Reshaping a small binder against a histidine kinase

The binder covers the edge of a beta sheet and the helices beside it on a histidine kinase from Campylobacterales, possibly just one domain of that protein. One binder strand pairs with the sheet edge, while a binder helix lies along a target helix.

The target sequence is MNINELDAELKGDGIVFLAYDGFLTQALIVAMTEALENESGTGNIGMTTSTNILTIFIELCQNMMNYSKYKKDLHMQDDSRGMILVGHDKKGQYYVLSRNLVDENDKKIITKKLEKIVSLDTDELRKYYRKMRKEGCDAHKKGAGIGFIEIARKCEKMIYSFEKVEDTYSFTIKAILKKAKDEKLKD

The starting binder, 67 residues long, is MPPRRPILIIFADPDIIYRRDRSRLIVRLRGPGGHPGTLLLPASDNDEDIEKKLKLAKKLIKIIQRR

Backbone model:
């Protein structure tokens, strides 16, 4: 994605407070997290919501690094790329959106994991999260299954799609956060 | 609708270029192998907020350049 395409996406949506497109490294993810903390530090965002935005941001960035098509096509370099966007709609509901190129095999893996997650109700998802976390607690978070489960637990809705692009797929996922509770409105 | 105060900040660096258009702070990065990256942050009319974002952008440059 180039700057003009990103600009067009931003004009049609609600307020955006961070967008990035390009190479991905762990150091860059950390630095962008600091930028997010600065942008989400308004008095209207509760601590739980801010923490959930950061968690989803990190998990989606890690997934893009795990499933990057460029990493496989450029076997002589370890280079991950993608786009990530953090904002809220005109109703104030927060979201994190990411997009990256994946191959057919990764599309199959991601689809299976996301279909599983969407099939689970709240209690089933909690049990599934606890099971998968126990099995993966000593692992260096390879694979998208654990990350997508953590994202799903914090979201009202996850919307995802694949668009075929030559020999690859453009994978887009939008994580729409749960609305903040109103328990603070009473006198 | 009055236009936003356009501030074009061009920060010449061998690997990094800054630019601000009417509504955004644009940070261009040069990653491993010369692969580009573009970071967009919302612009602000608040001088303190602009300074904070520029300081963060300079920190990003140092982190990336060490790798």
């Amino acid at each position: 994605m180039n700057i003009n395409e990103l600009d067009a996406e931003l004009k049609g949506d609600g307020i955006v407070f961070l967008a990035y497109d390009g190479f991905l490294t762990q150091a860059l993810i950390v630095a962008m997290t600091e930028a997010l903390e600065n942008e989400s530090g308004t008095g209207n965002i509760g601590m739980t919501t801010s923490t959930n935005i950061l968690t989803i941001f990190i998990e989606l960035c890690q997934n893009m690094m795990n499933y990057s098509k460029y990493k496989k096509d450029l076997h002589m370099q370890d280079d991950s790329r993608g786009m990530i966007l953090v904002g809220h709609d005109k109703k104030g509901q927060y979201y994190v959106l990411s997009r990256n190129l994946v191959d057919e095999n990764d599309k199959k893996i991601i689809t299976k994991k996301l279909e599983k997650i969407v099939s689970l109700d709240t209690d089933e998802l909690r049990k599934y999260y606890r099971k998968m976390r126990k099995e993966g607690c000593d692992a260096h978070k390879k694979g998208a299954g654990i990350g997508f489960i953590e994202i799903a637990r914090k979201c009202e809705k996850m919307i995802y799609s694949f668009e075929k692009v030559e020999d690859t797929y453009s994978f887009t996922i939008k994580a729409i956060l749960k609305k903040a509770k109103d328990e603070k409105l009473k006198d | 609708m009055p236009p936003r105060r356009p501030i074009l900040i061009i920060f010449a660096d061998p690997d990094i270029i800054y630019r601000r258009d009417r509504s955004r702070l644009i940070v261009r990065l040069r990653g491993p192998g010369g692969h580009p990256g573009t970071l967009l942050l919302p612009a602000s009319d608040n001088d303190e907020d602009i300074e904070k974002k520029l300081k963060l952008a300079k920190k990003l440059i140092k982190i990336i350049q060490r790798r």

Each effect described here is judged from the interface in a computed structure, so neither structures nor outcomes are measurements. Every candidate is made from the best design so far and compared with it. Changed residues always belong to the binder, and the partners they touch belong to the target.

Problem. On the pairing strand, Gly37 grazes target residues Tyr20 to Phe23, Leu40 packs against Ile3, Leu6 and Ala19, and Pro42 against Phe17 and Glu39. Terminal Arg67 has no steady partner. With Gly37Ala, Leu40Val, Pro42Tyr and Arg67Ile, would the modelled complex be more or less stable?

Solution. Much more stable, and all four changes are carried forward. The binder shifts, and Val40 meets target Leu10 and Ala19, while Ile67 covers Phe23 and Thr25. Tyr42 packs against target Ile15 and Phe17 and forms a backbone hydrogen bond with Phe17. Proline lacks a backbone NH, so replacing it plausibly extends the strand pairing, though no single change can claim the gain.

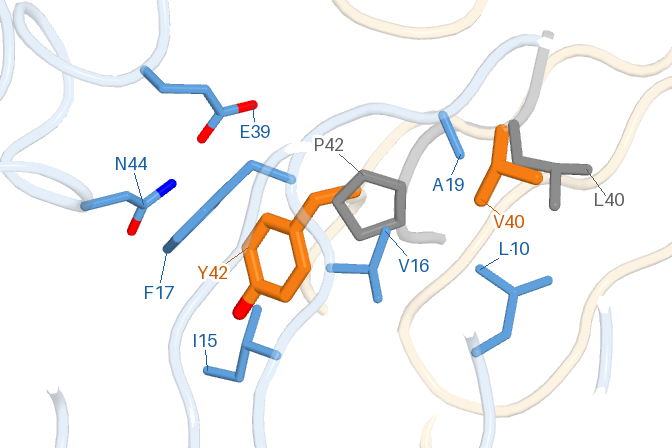
Leu40Val and Pro42Tyr near target Leu10, Ile15, Phe17 and Ala19, with old side chains gray, new ones orange and target residues blue. These views use one predicted model apiece and draw its polar contacts as dashes; the text follows the consensus of the predictions, so the two can differ.

Problem. Arg28 brushes target Ile3, and Ala37 brushes Tyr20 to Gly22. Ile64 rests on target Tyr20 and Leu28, and Ile67 on Phe23 and Thr25. Do Arg28Met, Ala37Leu, Ile64Val and Ile67Gln leave the target more firmly bound in the prediction?

Solution. No, far less firmly, and no reliable pose emerges. Leucine may crowd the strand, while valine and glutamine probably offer less nonpolar cover.

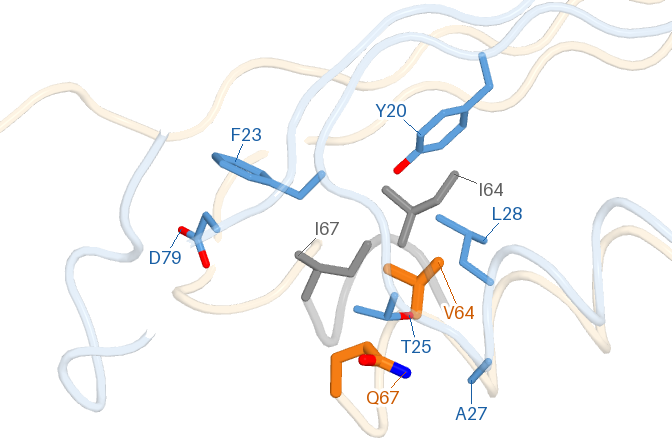
Ile64Val and Ile67Gln near target Tyr20, Phe23, Thr25 and Leu28.

Problem. Pro6 has no lasting contact, Arg24 packs against target Leu10 and hydrogen-bonds to its backbone, and Pro36 bonds through its own backbone to target Arg81. Assume Pro6Lys, Arg24Leu and Pro36Ile are introduced. Is binding predicted to drop?

Solution. No, it is predicted to rise, and we keep all three. Leu24 still packs against target Leu10, without the hydrogen bond, Ile36 retains the bond to Arg81, and Lys6 stays free. Leucine may suit its nonpolar neighbor and isoleucine favors strands, but the contacts alone do not explain the gain.

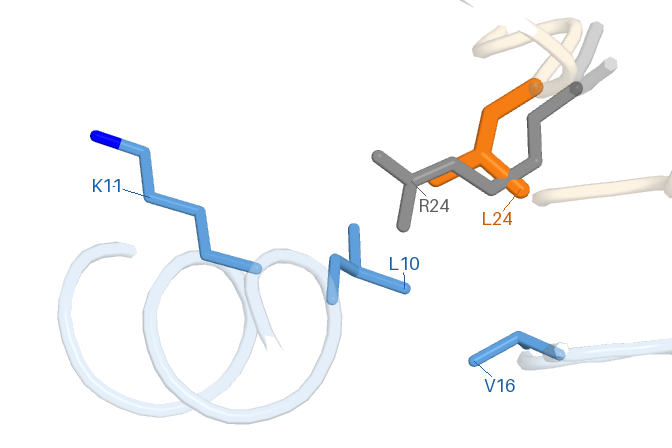
Arg24Leu beside target Leu10, Lys11 and Val16.

Problem. Pro32 and Lys52 have no steady partners, and Leu60, in the binder helix, sits on target Ala31. Would Pro32Ala, Lys52Arg and Leu60Ile make the computed complex more or less stable?

Solution. Less stable. Arg52 gains a hydrogen bond to target Asn38 and Ile60 still meets Ala31, so the contacts leave the loss unexplained. Removing proline might loosen the binder's loop.

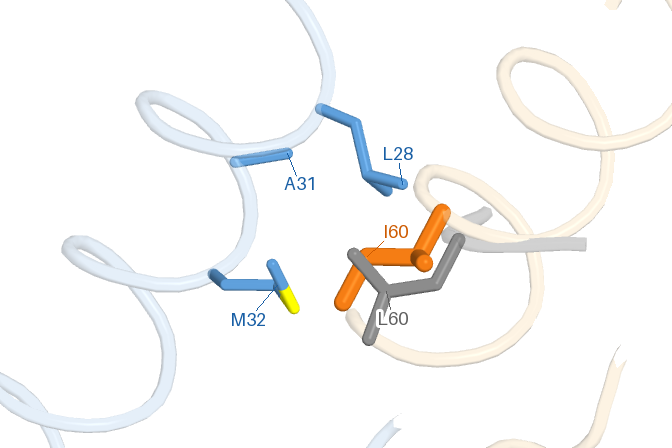
Leu60Ile beside target Leu28, Ala31 and Met32.

Problem. Loop residues Ala12 and Ser44 make no regular contact, while Leu60 rests on target Ala31. With Ala12Pro, Ser44Thr and Leu60Ile, is the target expected to be held more firmly?

Solution. No, less firmly. The loop positions remain uninvolved, and Ile60 only skims target Leu28, Ala31 and Ala35. Isoleucine branches close to the backbone and may fit this helix contact less well.

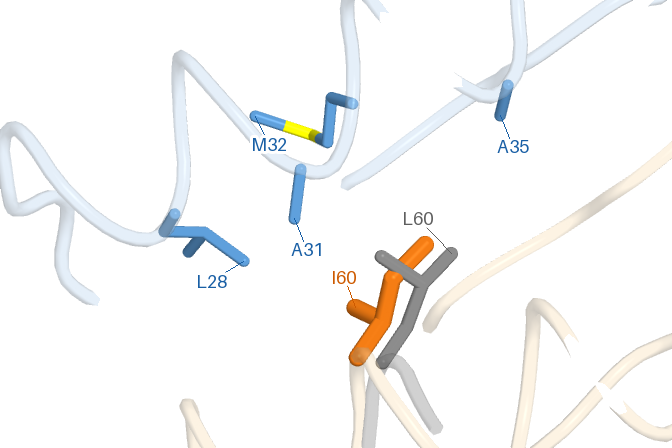
Leu60Ile facing target Leu28, Ala31, Met32 and Ala35.

Problem. Leu24 lies against target Leu10, Arg28 and His35 lightly touch Ile3 and Arg81 respectively, and Ile67 covers Phe23 and Thr25. Suppose we make Leu24Glu, Arg28Glu, His35Phe and Ile67Ala. Does predicted binding fall?

Solution. Yes, steeply, and the binder's placement becomes uncertain. Two new negative charges near target Leu10 and the acidic Asp7 could be unwelcome, and alanine offers little to cover Phe23.

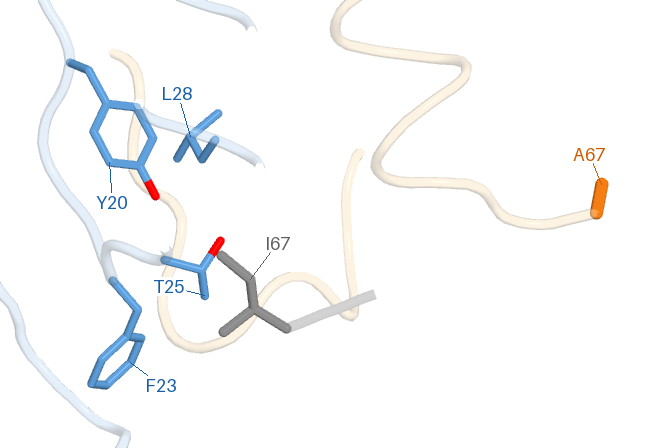
Ile67Ala, overlaid on the earlier pose, near target Tyr20, Phe23, Thr25 and Leu28.

Problem. Leu39 grazes target Ala19 and Tyr20, Val40 packs and pairs with Ala19, and Ile64 contacts Tyr20 and Leu28. Would the modelled complex be more or less stable with Leu39Trp, Val40Trp and Ile64Phe?

Solution. Far less stable, with no dependable pose. Three large rings probably take up too much room for the two backbones to pair.

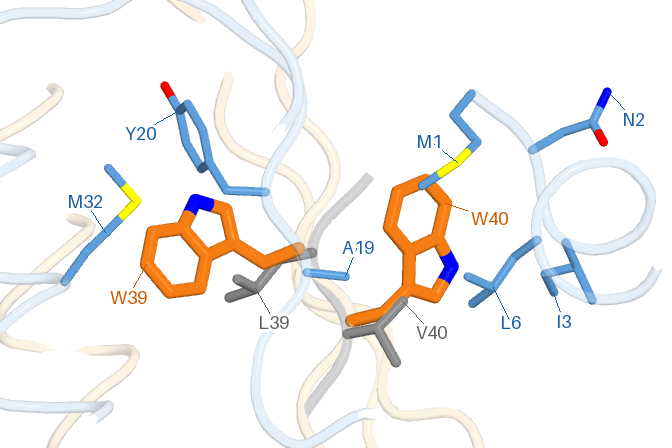
Val40Trp and Leu39Trp near target Ile3, Leu6, Ala19, Tyr20 and Met32.

Problem. Leu39 sits lightly against target Ala19 and Tyr20, Tyr42 covers Ile15 and Phe17, and Lys53 forms a salt bridge with Glu39. Do Leu39Tyr, Tyr42Gln and Lys53Gln give a firmer predicted hold?

Solution. No, a much weaker one, and the binder cannot be placed with confidence. The glutamines remove an aromatic face and a positive charge, both likely useful here.

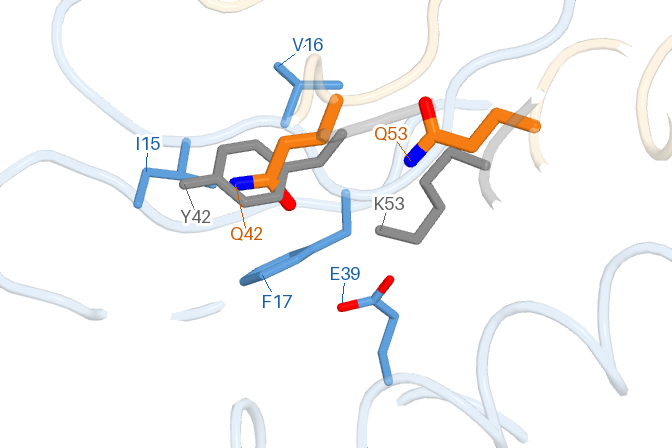
Tyr42Gln and Lys53Gln, overlaid on the earlier pose, near target Ile15, Phe17 and Glu39.

Problem. Loop residues Leu8 and Ile10 and helix residue Lys52 all lack steady partners. Assume Leu8Pro, Ile10Pro and Lys52Arg go in. Is binding predicted to drop?

Solution. No, it is predicted to improve, and this becomes the best design so far. Arg52 forms a salt bridge with target Glu39, although Leu24 leaves Leu10. The bridge may help, and the prolines, which make no steady contact, may stiffen their loop. Since Lys52Arg also appeared in a losing candidate, it guarantees nothing.

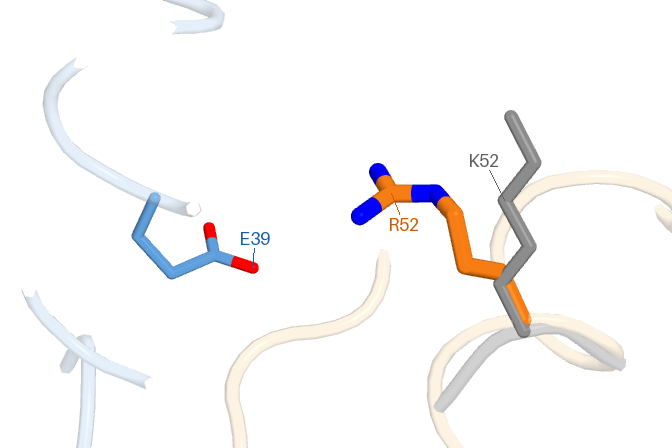
Lys52Arg beside target Glu39.

Problem. Pro3 and Arg66 have no consistent partners, and Leu60 meets target Ala31. With Pro3Asn, Leu60Ile and Arg66Lys, would the computed complex be more or less stable?

Solution. About equally stable, so the changes are not kept. Ile60 just brushes target Leu28 and Ala31, Arg52 loses its bridge, and Leu56 leaves Ala35. The level result despite these losses cautions against reading much into any one contact.

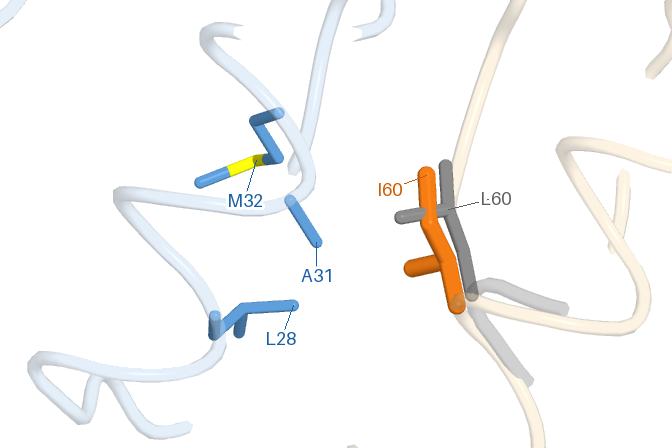
Leu60Ile near target Leu28, Ala31 and Met32.

Problem. Leu24 now rests on target Val16, Val40 on Leu10 and Ala19, and Leu56 on Ala35, while Lys53 bridges to Glu39. Is the target predicted to be bound more firmly after Leu24Phe, Val40Lys, Lys53Arg and Leu56Gln?

Solution. No, much less firmly, and no trustworthy arrangement is found. Lysine and glutamine bring charged or polar groups into nonpolar contacts, where shedding water is probably costly.

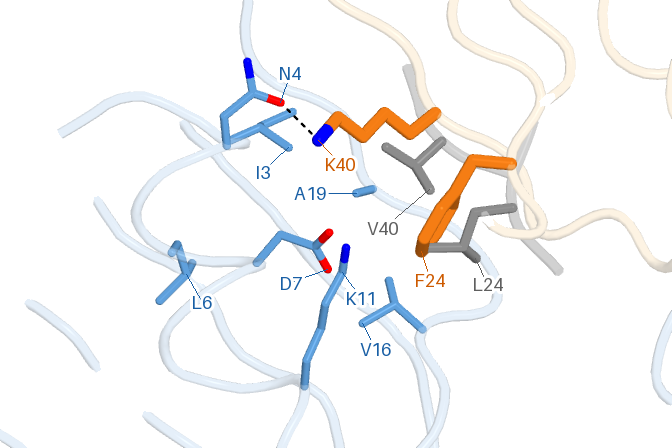
Val40Lys and Leu24Phe near target Leu6, Asp7, Val16 and Ala19.

Problem. Arg22 hydrogen-bonds to the target backbone at Leu10, Gly12 and Gly14. Leu56 packs against target Ala35, and Ile63 against Ala27 and Leu28. Suppose Arg22Tyr, Leu56Gly and Ile63Gln are introduced. Is binding expected to weaken?

Solution. Yes, greatly. Tyr22 trades the hydrogen bonds for packing on target Lys11, Gly56 has no steady contact, and Arg52 loses its bridge, while Gln63 keeps its neighbors. Tyrosine cannot match arginine's several hydrogen-bond donors, and glycine may also unsettle the helix.

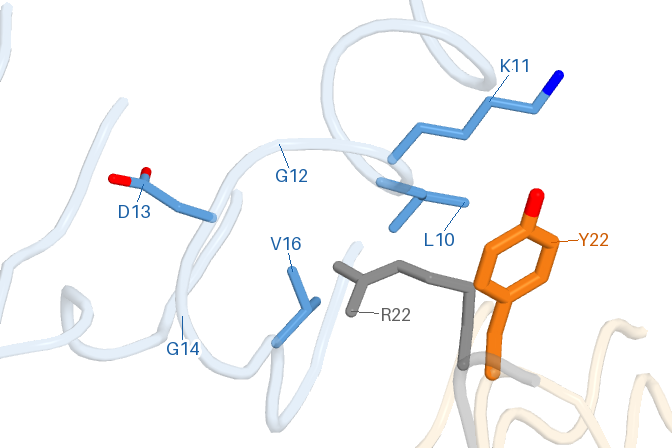
Arg22Tyr beside target residues Leu10 to Gly14.

Problem. Along the strand, Val40 contacts target Leu10 and Ala19, Leu41 contacts Leu18, and Tyr42 contacts Ile15 and Phe17. Would Val40Leu, Leu41Glu and Tyr42Lys make the modelled complex more or less stable?

Solution. Much less stable. The binder shifts, and Leu40 returns to target Ile3 and Leu6. Glu41 and Lys42 only graze the target strand, and the backbone bond to Phe17 disappears, as do links to Arg81 and from Lys53 to Glu39. Charges seem poorly suited to this oily stretch.

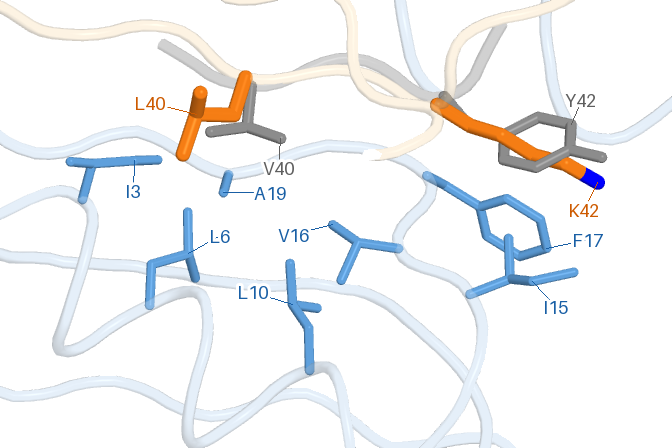
Val40Leu and Tyr42Lys near target Ile3, Leu6, Ile15, Phe17 and Ala19.

Problem. Val40 sits against target Leu10 and Ala19, Leu41 against Leu18, and Arg52 pairs with Glu39. Do Val40Ile, Leu41Ala and Arg52Lys tighten the predicted grip?

Solution. No, they loosen it sharply, leaving the pose in doubt. Alanine may leave a gap over target Leu18, or even isoleucine may be too large at position 40. This candidate cannot separate the two.

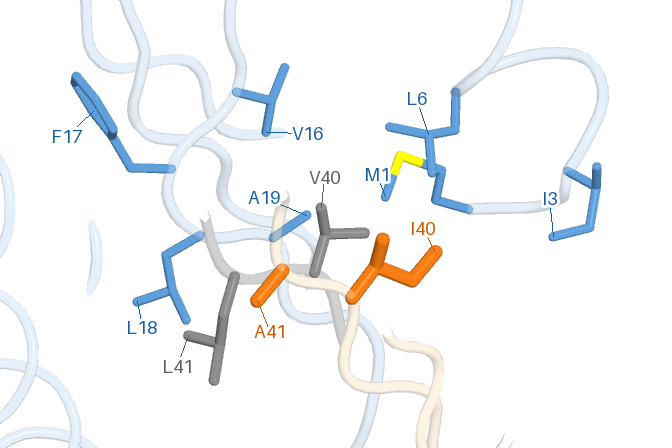
Val40Ile and Leu41Ala near target Leu6, Phe17, Leu18 and Ala19.

Problem. Arg22 holds the target backbone around Gly12, while Leu39, Leu56 and Leu60 pack against target Tyr20, Ala35 and Ala31 respectively. Assume Arg22Leu, Leu39Ala, Leu56Val and Leu60Ala. Is binding predicted to drop?

Solution. Yes, by a wide margin, and no convincing complex forms. Leucine's side chain cannot hydrogen-bond, and three smaller side chains probably hollow out the nonpolar contact.

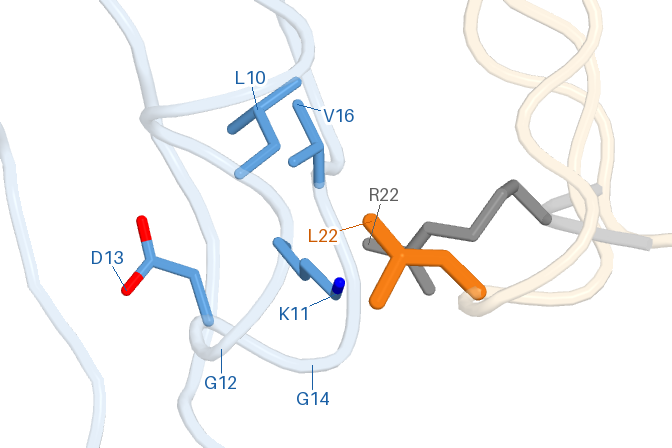
Arg22Leu near target Leu10, Gly12 and Gly14.

Problem. Tyr42 spans target Ile15 and Phe17, Arg52 bridges to Glu39, and Ile64 touches Tyr20 and Leu28. With Tyr42Ile, Arg52His and Ile64Leu, would the computed complex be more or less stable?

Solution. Far less stable. Ile42 keeps its packing and backbone bond with target Phe17 but misses Ile15, and His52 finds no steady partner. Leu64 keeps both neighbors, though Ile36 loses target Arg81 and Ile67 loses Phe23. Strand pairing alone seems insufficient, and both the ring and the charge may matter.

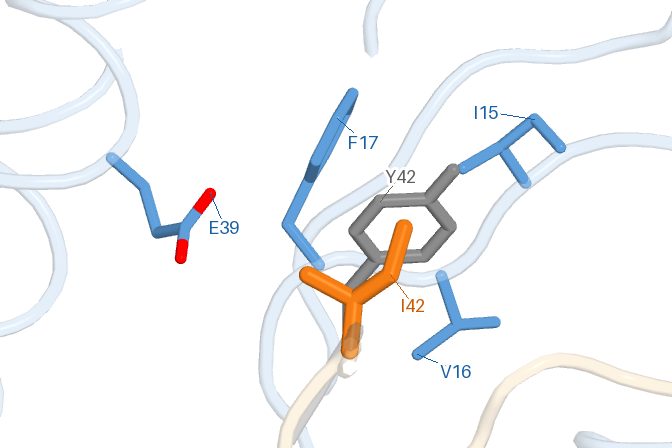
Tyr42Ile beside target Ile15, Val16 and Phe17.

Problem. Arg22 bonds to the target backbone near Gly12, Ile36 bonds to Arg81, and Val40 nestles against Leu10 and Ala19. Do Arg22Tyr, Ile36Tyr and Val40Glu leave the target more firmly bound in the prediction?

Solution. No, far less firmly, with no credible pose. Burying glutamate among nonpolar residues is a likely cost, on top of giving up arginine's hydrogen bonds.

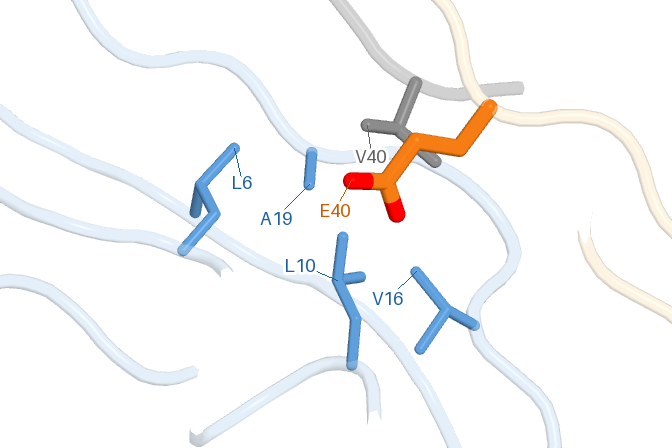
Val40Glu, overlaid on the earlier pose, near target Leu6, Leu10, Val16 and Ala19.

Problem. Arg22 grips the target backbone at Leu10, Gly12 and Gly14, Leu56 rests on Ala35, and Ser44 and Ile61 have no steady partners. Suppose we introduce Arg22Tyr, Ser44Thr, Leu56Ile and Ile61Val. Does predicted binding fall?

Solution. Yes, it falls. Tyr22 packs against target Ile3 and Asp7, and Ile56 only skims Ala35 and Glu39. New contacts elsewhere, with target Met1, Leu6 and Met32, apparently fail to make up for the lost hydrogen bonds and looser helix packing.

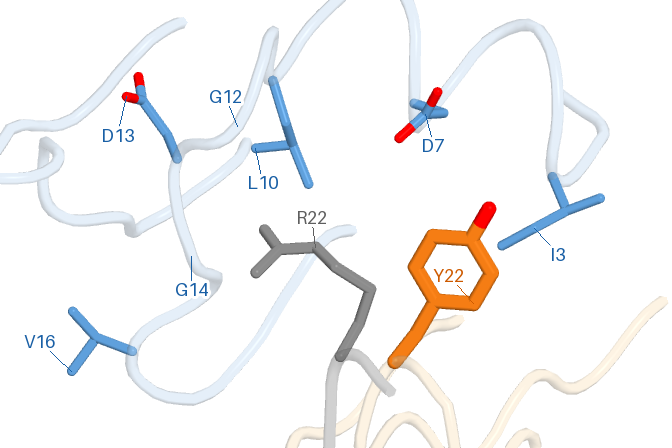
Arg22Tyr near target Ile3, Asp7, Leu10, Gly12 and Gly14.

The best design overall combines the three retained sets of changes, ending with Leu8Pro, Ile10Pro and Lys52Arg. Its interface is modelled with confidence, and it is predicted to bind far better than the start.

Its sequence is MPPRRKIPIPFADPDIIYRRDRSLLIVRLRGPGGHIATLVLYASDNDEDIERKLKLAKKLIKIIQRI

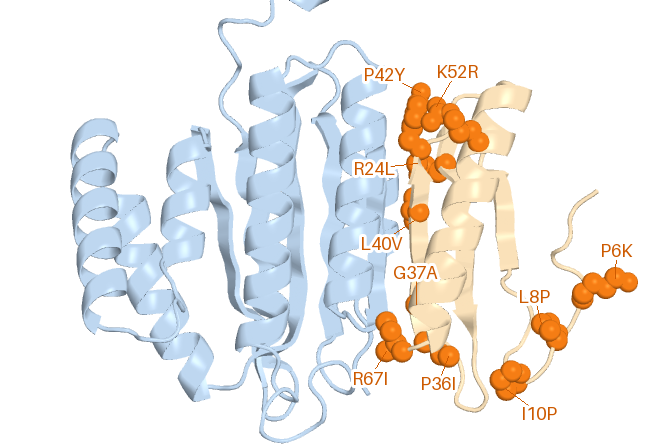
The final complex, with the target pale blue, the binder pale orange and side chains that differ from the start as orange spheres.

What does this target want? Because changes always come in groups, each preference is an inference. The predictions favor a binder strand whose positions 38, 40 and 42 pair with the backbone of target Asp21, Ala19 and Phe17. They favor small Ala37, leucines at 39 and 41, compact Val40 and aromatic Tyr42. Along the binder helix and its tail, they favor leucines at 56 and 60 against target Ala35 and Ala31, and isoleucines at 63, 64 and 67 over Leu28, Tyr20 and Phe23.

Around that nonpolar center, the predictions favor positive side chains: binder Arg22 for the target backbone near Gly12, Arg28 for Asp7, and Arg52 and Lys53 for Glu39. They disfavor charges at binder positions 40 to 42, bulky rings at 39 and 40, shrinking the packing leucines, and giving up Arg22.